Q: The target is DNA-directed RNA polymerase subunit Rpo11 from a Thermoproteota archaeon: MEIIVKERTENSLLLTFKGIDLGFLYLLARELLENKNVTNAWARKPHFLIDEVEFFIATKEEDPLKIIDEKIKEIQNKFLKLKKDIEKIAKI

The starting binder is a nanobody: QVQLQESGGGLVQAGGSLRLSCAASGSISGIKIMGWYRQAPGKQRELLASILSFGITLYADSVKDRFTISRDNAKNTVYLQINSLKPEDTAVYYCNSYALLSSGTIGRYWGQGTQVTVSS

Predicted starting complex, target first:
């Protein structure tokens, strides 16, 4: 997976992803929008034949990189909990 | 209080390589995000590469194929391998970090910078 910073300001970040499905970035954008400091977030695939997904985040005051990093940790913890709960079921 | 110290800059001929290092010290409970920026004379400081707390890396489009960021969490040190250097890469290179202080506060810190000069 490759992540390229296309544009960055103090409160906005435009990224291009290669090697990831649009659906995962939709999840990330939805999760980021739950944060009050996030004013906008979206993902789009500019061309269906190109391995490229664009991702945008804008914030009020905090650095978008800091907010993304915190949200990825939250999502990871949710998946770790899900894994543990499924493992309990599978050991029946 | 956190201090960042860059090293590894210098004069290099075009096509050459350098490895920049940035060590974090002080009253730190943890390092969250580390990154490299540069500023050429008369230009704005620009992000080159960043490494997030889980090891996810991001690169500016201008350097994606030539620069590699890495981190040694045990040493609180981030590295930037800069290859195939061009005269337009001449700038002061700055390290930046978000660090969790012993007080529980997250602060953003900058190093003093290290000069990279690429001759033709």
């Amino acid at each position: 997976m490759e992540i390229i910073v296309k544009e960055r300001t103090e409160n906005s970040l435009l990224l291009t992803f290669k090697g990831i499905d649009l659906g995962f970035l939709y999840l990330l954008a939805r999760e980021l929008l739950e944060n009050k400091n996030v004013t906008n977030a979206w993902a789009r695939k500019p061309h269906f034949l190109i391995d490229e997904v664009e991702f945008f985040i804008a914030t009020k005051e905090e650095d978008p990189l800091k907010i993304i990093d915190e949200k990825i940790k939250e999502i990871q913890n949710k998946f770790l909990k899900l894994k543990k709960d499924i493992e309990k079921i599978a050991k029946i | 209080q956190v201090q960042l110290q860059e090293s590894g800059g210098g004069l290099v001929q075009a096509g050459g390589s350098l490895r920049l290092s940035c060590a974090a010290s002080g009253s730190i409970s943890g390092i969250k995000i580390m990154g490299w920026y540069r500023q050429a004379p008369g230009k704005q400081r620009e992000l080159l590469a960043s490494i997030l707390s889980f090891g996810i890396t991001l690169y500016a489009d201008s350097v994606k194929d030539r620069f590699t960021i890495s981190r040694d969490n045990a040493k609180n040190t981030v590295y930037l391998q800069i290859n195939s250097l061009k005269p337009e890469d001449t700038a002061v290179y700055y390290c930046n970090s978000y660090a969790l202080l012993s007080s529980g506060t997250i602060g953003r810190y900058w190093g003093q910078g290290t000069q990279v000069t690429v001759s033709s």

Where do they meet?

A: Numbering each chain sequentially, binder Y59 and D61 pair backbone to backbone with a target strand at I3 and V5. Binder I33, S53 and F54 lie along a target helix running from L65 to Q76, and binder L58 sits between strand and helix. From CDR3, Y98 and R108 reach target D63. All structures and outcomes here are computed, so they are plausible predictions rather than measurements.

Q: Does G30E improve binding to the target?

A: Yes, it is predicted to. Glycine 30 in CDR1 has no steady target contact, whereas glutamate forms a salt bridge with target K73, which probably explains the gain. This variant becomes the reference, the best design so far and the base for the next step.

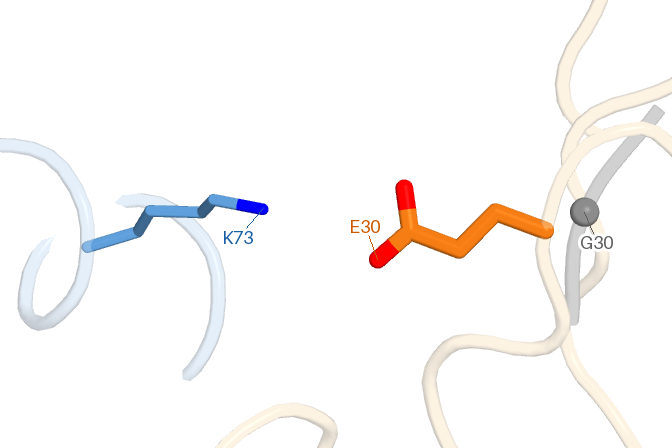
G30E beside target K73, with the old side chain gray, the new one orange and the target residue blue. These views use one predicted model apiece and draw its polar contacts as dashes; a bond that most other predictions lack is treated as absent in the text.

Q: If we make L52E, do we lose affinity?

A: Yes, predicted affinity falls sharply. L52 in CDR2 grazes target L65 and D69, and the variant has no reliable placement. A carboxylate probably sits badly between a hydrophobic residue and another acid.

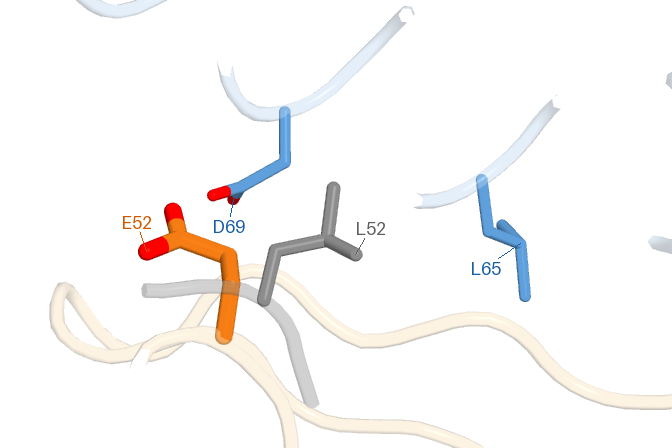
L52E laid onto the earlier pose, with target L65 and D69.

Q: Is S53R/Y59L harmful or helpful to the complex?

A: Very harmful, in the prediction. In CDR2, S53 hydrogen-bonds to target D69 through both backbone and side chain, while Y59 pairs with the target strand. The variant cannot be placed with confidence. Arginine may be too large for the serine's site, but this step doesn't separate the mutations.

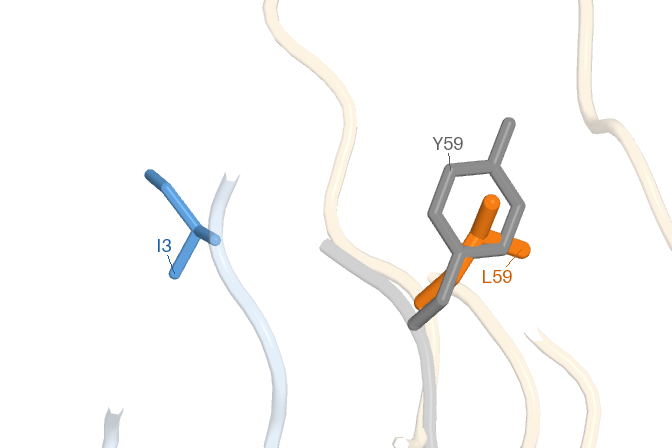
Y59L laid onto the earlier pose, with target I3.

Q: Would the F54Y/L58A variant outcompete the reference?

A: No, it is expected to lose badly. In the reference, F54 rests against target D69 and I72, and L58 against target I3, V5 and L65. No convincing complex emerges for the variant. Alanine would leave that hydrophobic patch less covered and tyrosine adds a polar hydroxyl, so either could be responsible.

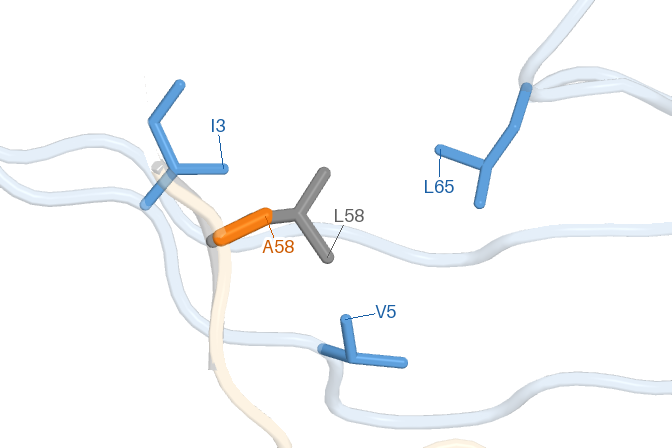
L58A laid onto the earlier pose, with target I3, V5 and L65.

Q: Does S53N improve binding?

A: No, it makes predicted binding much worse, with no dependable pose. Asparagine can form hydrogen bonds too, so the inference is that target D69 needs the short reach and geometry of serine's hydroxyl.

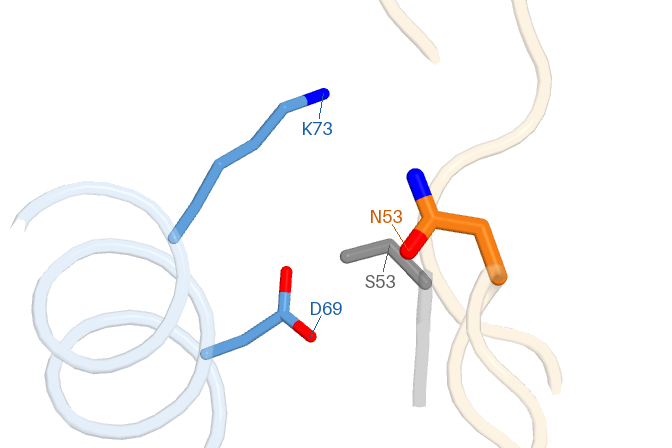
S53N laid onto the earlier pose, with target D69 and K73.

Q: If we make M34W, do we lose affinity?

A: No, we gain predicted affinity. Neither residue at this CDR1 position touches the target steadily, and binder E30 loses its salt bridge to target K73, so the contacts don't explain the gain. M34W joins G30E in the reference.

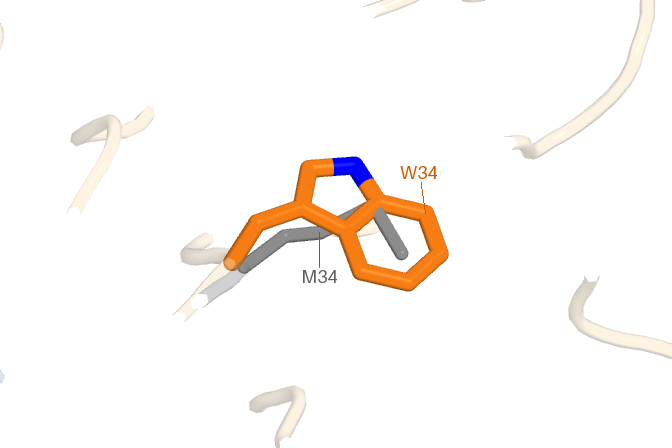
M34W, with no target residue near enough to be drawn.

Q: Is K32L/Y59P harmful or helpful?

A: Strongly harmful, as modelled, and the variant finds no clear position on the target. K32L removes a CDR1 positive charge near target K73, which looks benign. Proline, however, lacks the amide hydrogen used in strand pairing, so Y59P plausibly disrupts the bonds to target I3 and V5. Neither mutation is isolated here.

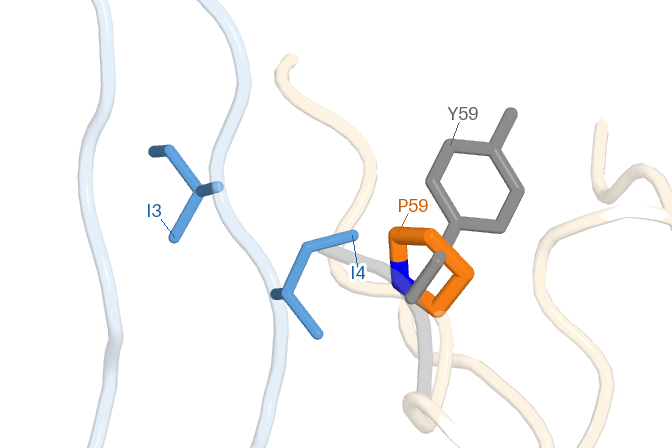
Y59P with target I3 and I4.

Q: Would I31V/F54L outcompete the reference?

A: Yes, it is predicted to win by a wide margin. Position 31 in CDR1 has no steady target contact before or after. F54 leans on target I72, whereas L54 meets target K73 and Q76, and binder I56 now settles against I72. Binder D61 loses its packing against target K6. The smaller leucine may let CDR2 fit the helix better, though the credit belongs to the pair. Both enter the reference.

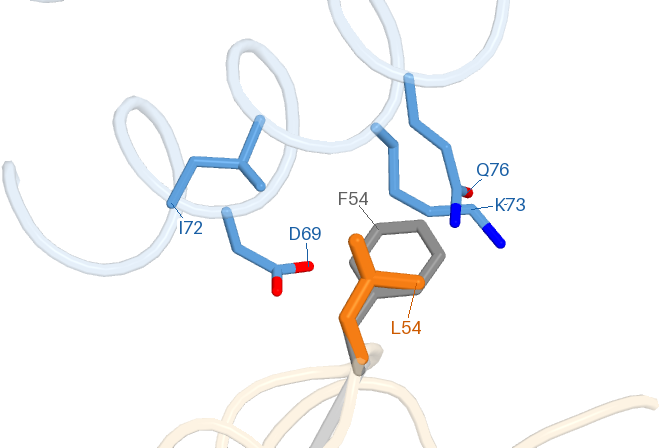
F54L with target D69, I72, K73 and Q76.

Q: Does I33P improve binding?

A: No, computed binding is worse. I33 in CDR1 covers target L65, K66 and D69, and proline keeps only D69. Binder D61 also loses its backbone bond to target V5. These losses apparently outweigh new packing of binder L47 on target V5 and binder S53 on target K73.

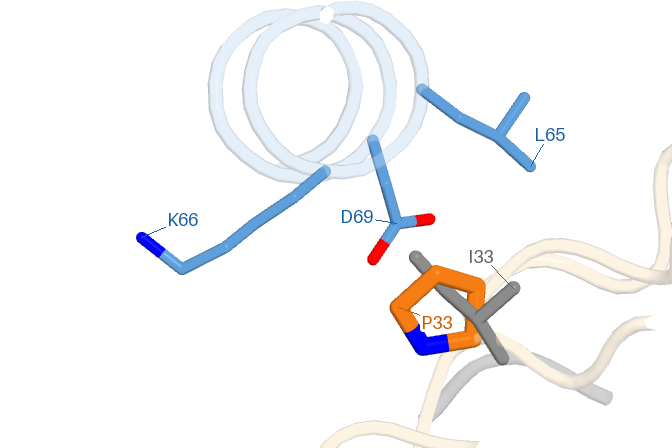
I33P with target L65, K66 and D69.

Q: If we make L52F/S53R, do we lose affinity?

A: Yes, a large loss is predicted. In the current reference, L52 nestles against target L65 and D69, next to the hydrogen bonds from S53 to that aspartate. The variant has no trustworthy pose. Larger side chains probably crowd the helix, though their separate effects are unknown.

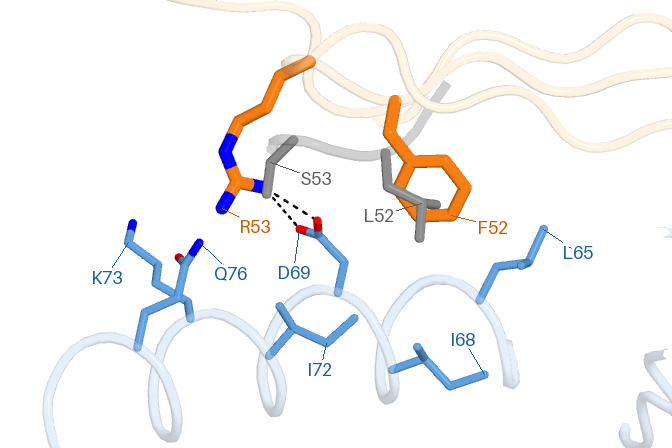
L52F/S53R with target L65, I68, D69, I72, K73 and Q76.

Q: Is S53P/R108Q harmful or helpful?

A: It is predicted to be very harmful, leaving the binder's placement uncertain. Proline has neither serine's hydroxyl nor its amide hydrogen to offer target D69, and glutamine lacks the charge behind R108's salt bridge to target D63. Both losses could contribute.

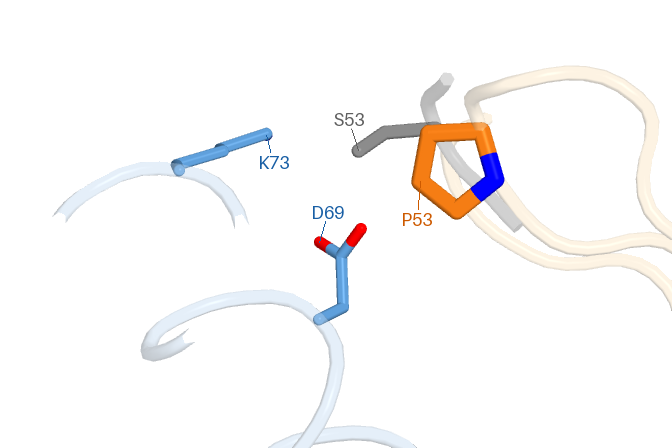
S53P with target D69 and K73.

Q: Would I33E/S50I outcompete the reference?

A: No, it is expected to fall far behind, and no well-defined complex appears. Glutamate would put an acid where I33 lies against target L65, K66 and the acidic D69. S50 in CDR2 only brushes target L65, and isoleucine may not fit there. Repulsion and crowding are both possible causes.

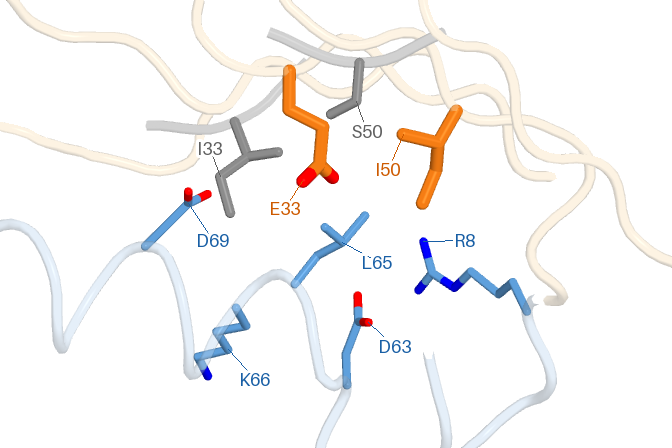
I33E/S50I with target R8, D63, L65, K66 and D69.

Q: Does Y59V improve binding?

A: No, it's roughly neutral in the prediction. Valine keeps the backbone bonds to target I3 and V5, and binder D61 regains packing against target K6. This suggests that position 59 works mainly through its backbone. The reference keeps tyrosine.

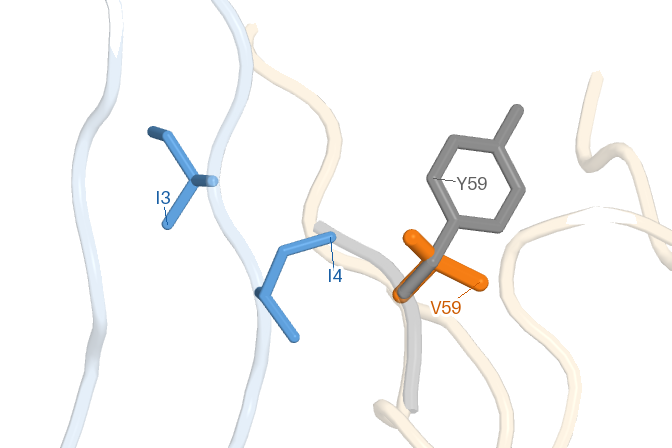
Y59V with target I3 and I4.

Q: If we make I56L/Y98Q, do we lose affinity?

A: Yes, modelled affinity falls. I56 in CDR2 sits against target I72, while leucine only skims target M1, I3 and I72. In CDR3, Q98 keeps the hydrogen bond to target D63 but loses tyrosine's packing against target D63 and K66. Binder L52's packing on target D69 and binder D61's backbone bond to target V5 also go. Binder K64 gains a salt bridge to target E2, and binder I106 reaches target K66, but these seem not to offset a looser fit that either mutation could cause.

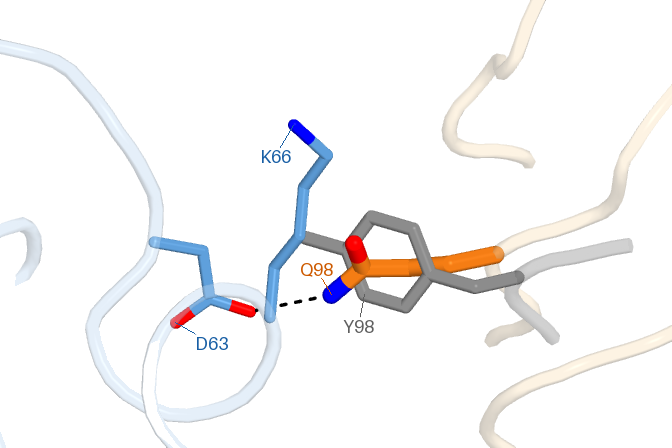
Y98Q with target D63 and K66.

Q: Is R108E harmful or helpful?

A: Harmful, by the prediction. R108 forms a salt bridge with target D63 while lying near the positive target R8. Glutamate removes that repulsion but trades the bridge for a like charge beside D63, which therefore seems the more important neighbour.

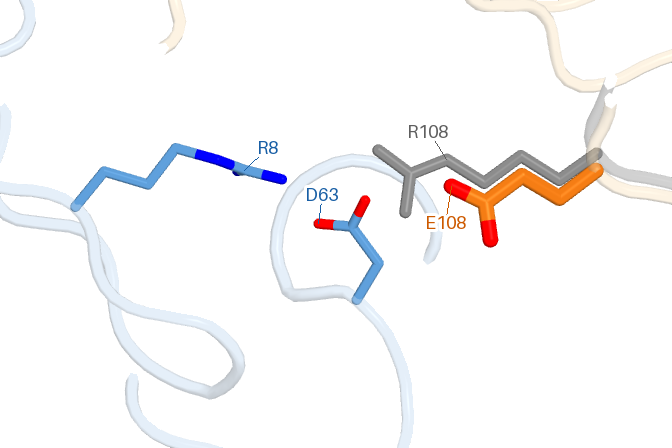
R108E with target R8 and D63.

Q: Would Y59N outcompete the reference?

A: Plausibly not; their predicted binding looks evenly matched. Asparagine preserves the pairing with target I3 and V5, and binder D61 again picks up packing against target K6. A polar side chain apparently serves as well as a hydrophobic one, and the reference is unchanged.

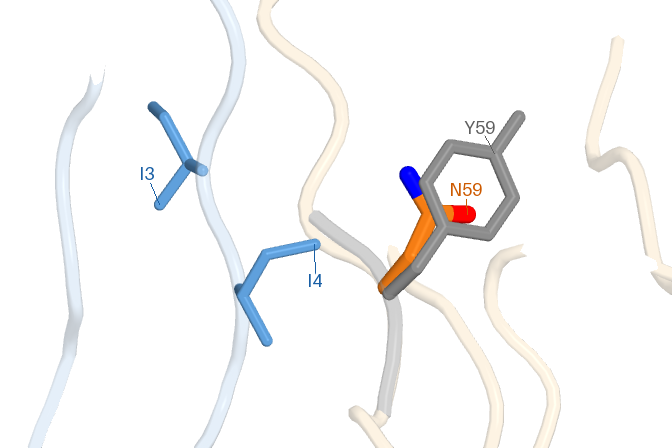
Y59N with target I3 and I4.

Q: Which design comes out best overall?

A: G30E/I31V/M34W/F54L, which has a confidently modelled interface and is predicted to bind far better than the start: QVQLQESGGGLVQAGGSLRLSCAASGSISEVKIWGWYRQAPGKQRELLASILSLGITLYADSVKDRFTISRDNAKNTVYLQINSLKPEDTAVYYCNSYALLSSGTIGRYWGQGTQVTVSS

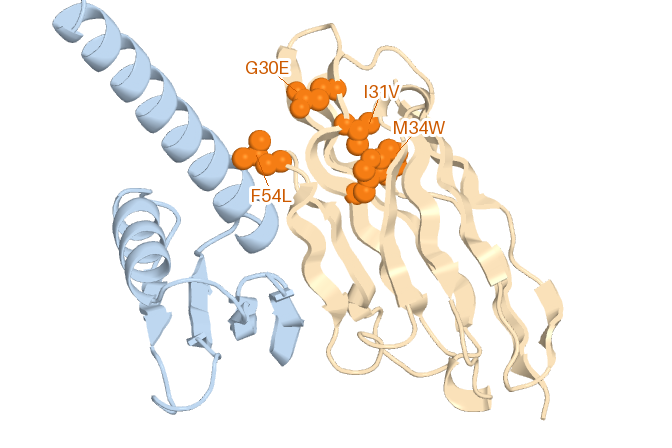
The whole final complex, with the target pale blue, the binder pale orange and side chains that differ from the start as orange spheres.

Q: What does this target want from a binder?

A: Along the target helix, the predictions favor serine at binder position 53, hydrogen-bonded to target D69, with aliphatic side chains around it at 33, 52, 54 and 56. Leucine at 58 covers the hydrophobic patch between helix and strand. At the target strand, they favor backbone pairing from binder 59 and 61, with tyrosine, valine and asparagine all acceptable at 59. Target D63 is best served by binder Y98 and a positive charge at 108. Binder W34 is favored for reasons the contacts don't show, and L54's benefit is seen only together with V31.

The predictions argue against replacing binder S53, placing acids at 52 or 108 beside the target's aspartates, and putting proline at 33. Proline at 59, an acid at 33, extra bulk at 50 or 52 and smaller side chains at 58 or 98 also look risky, though that evidence comes only from paired mutations.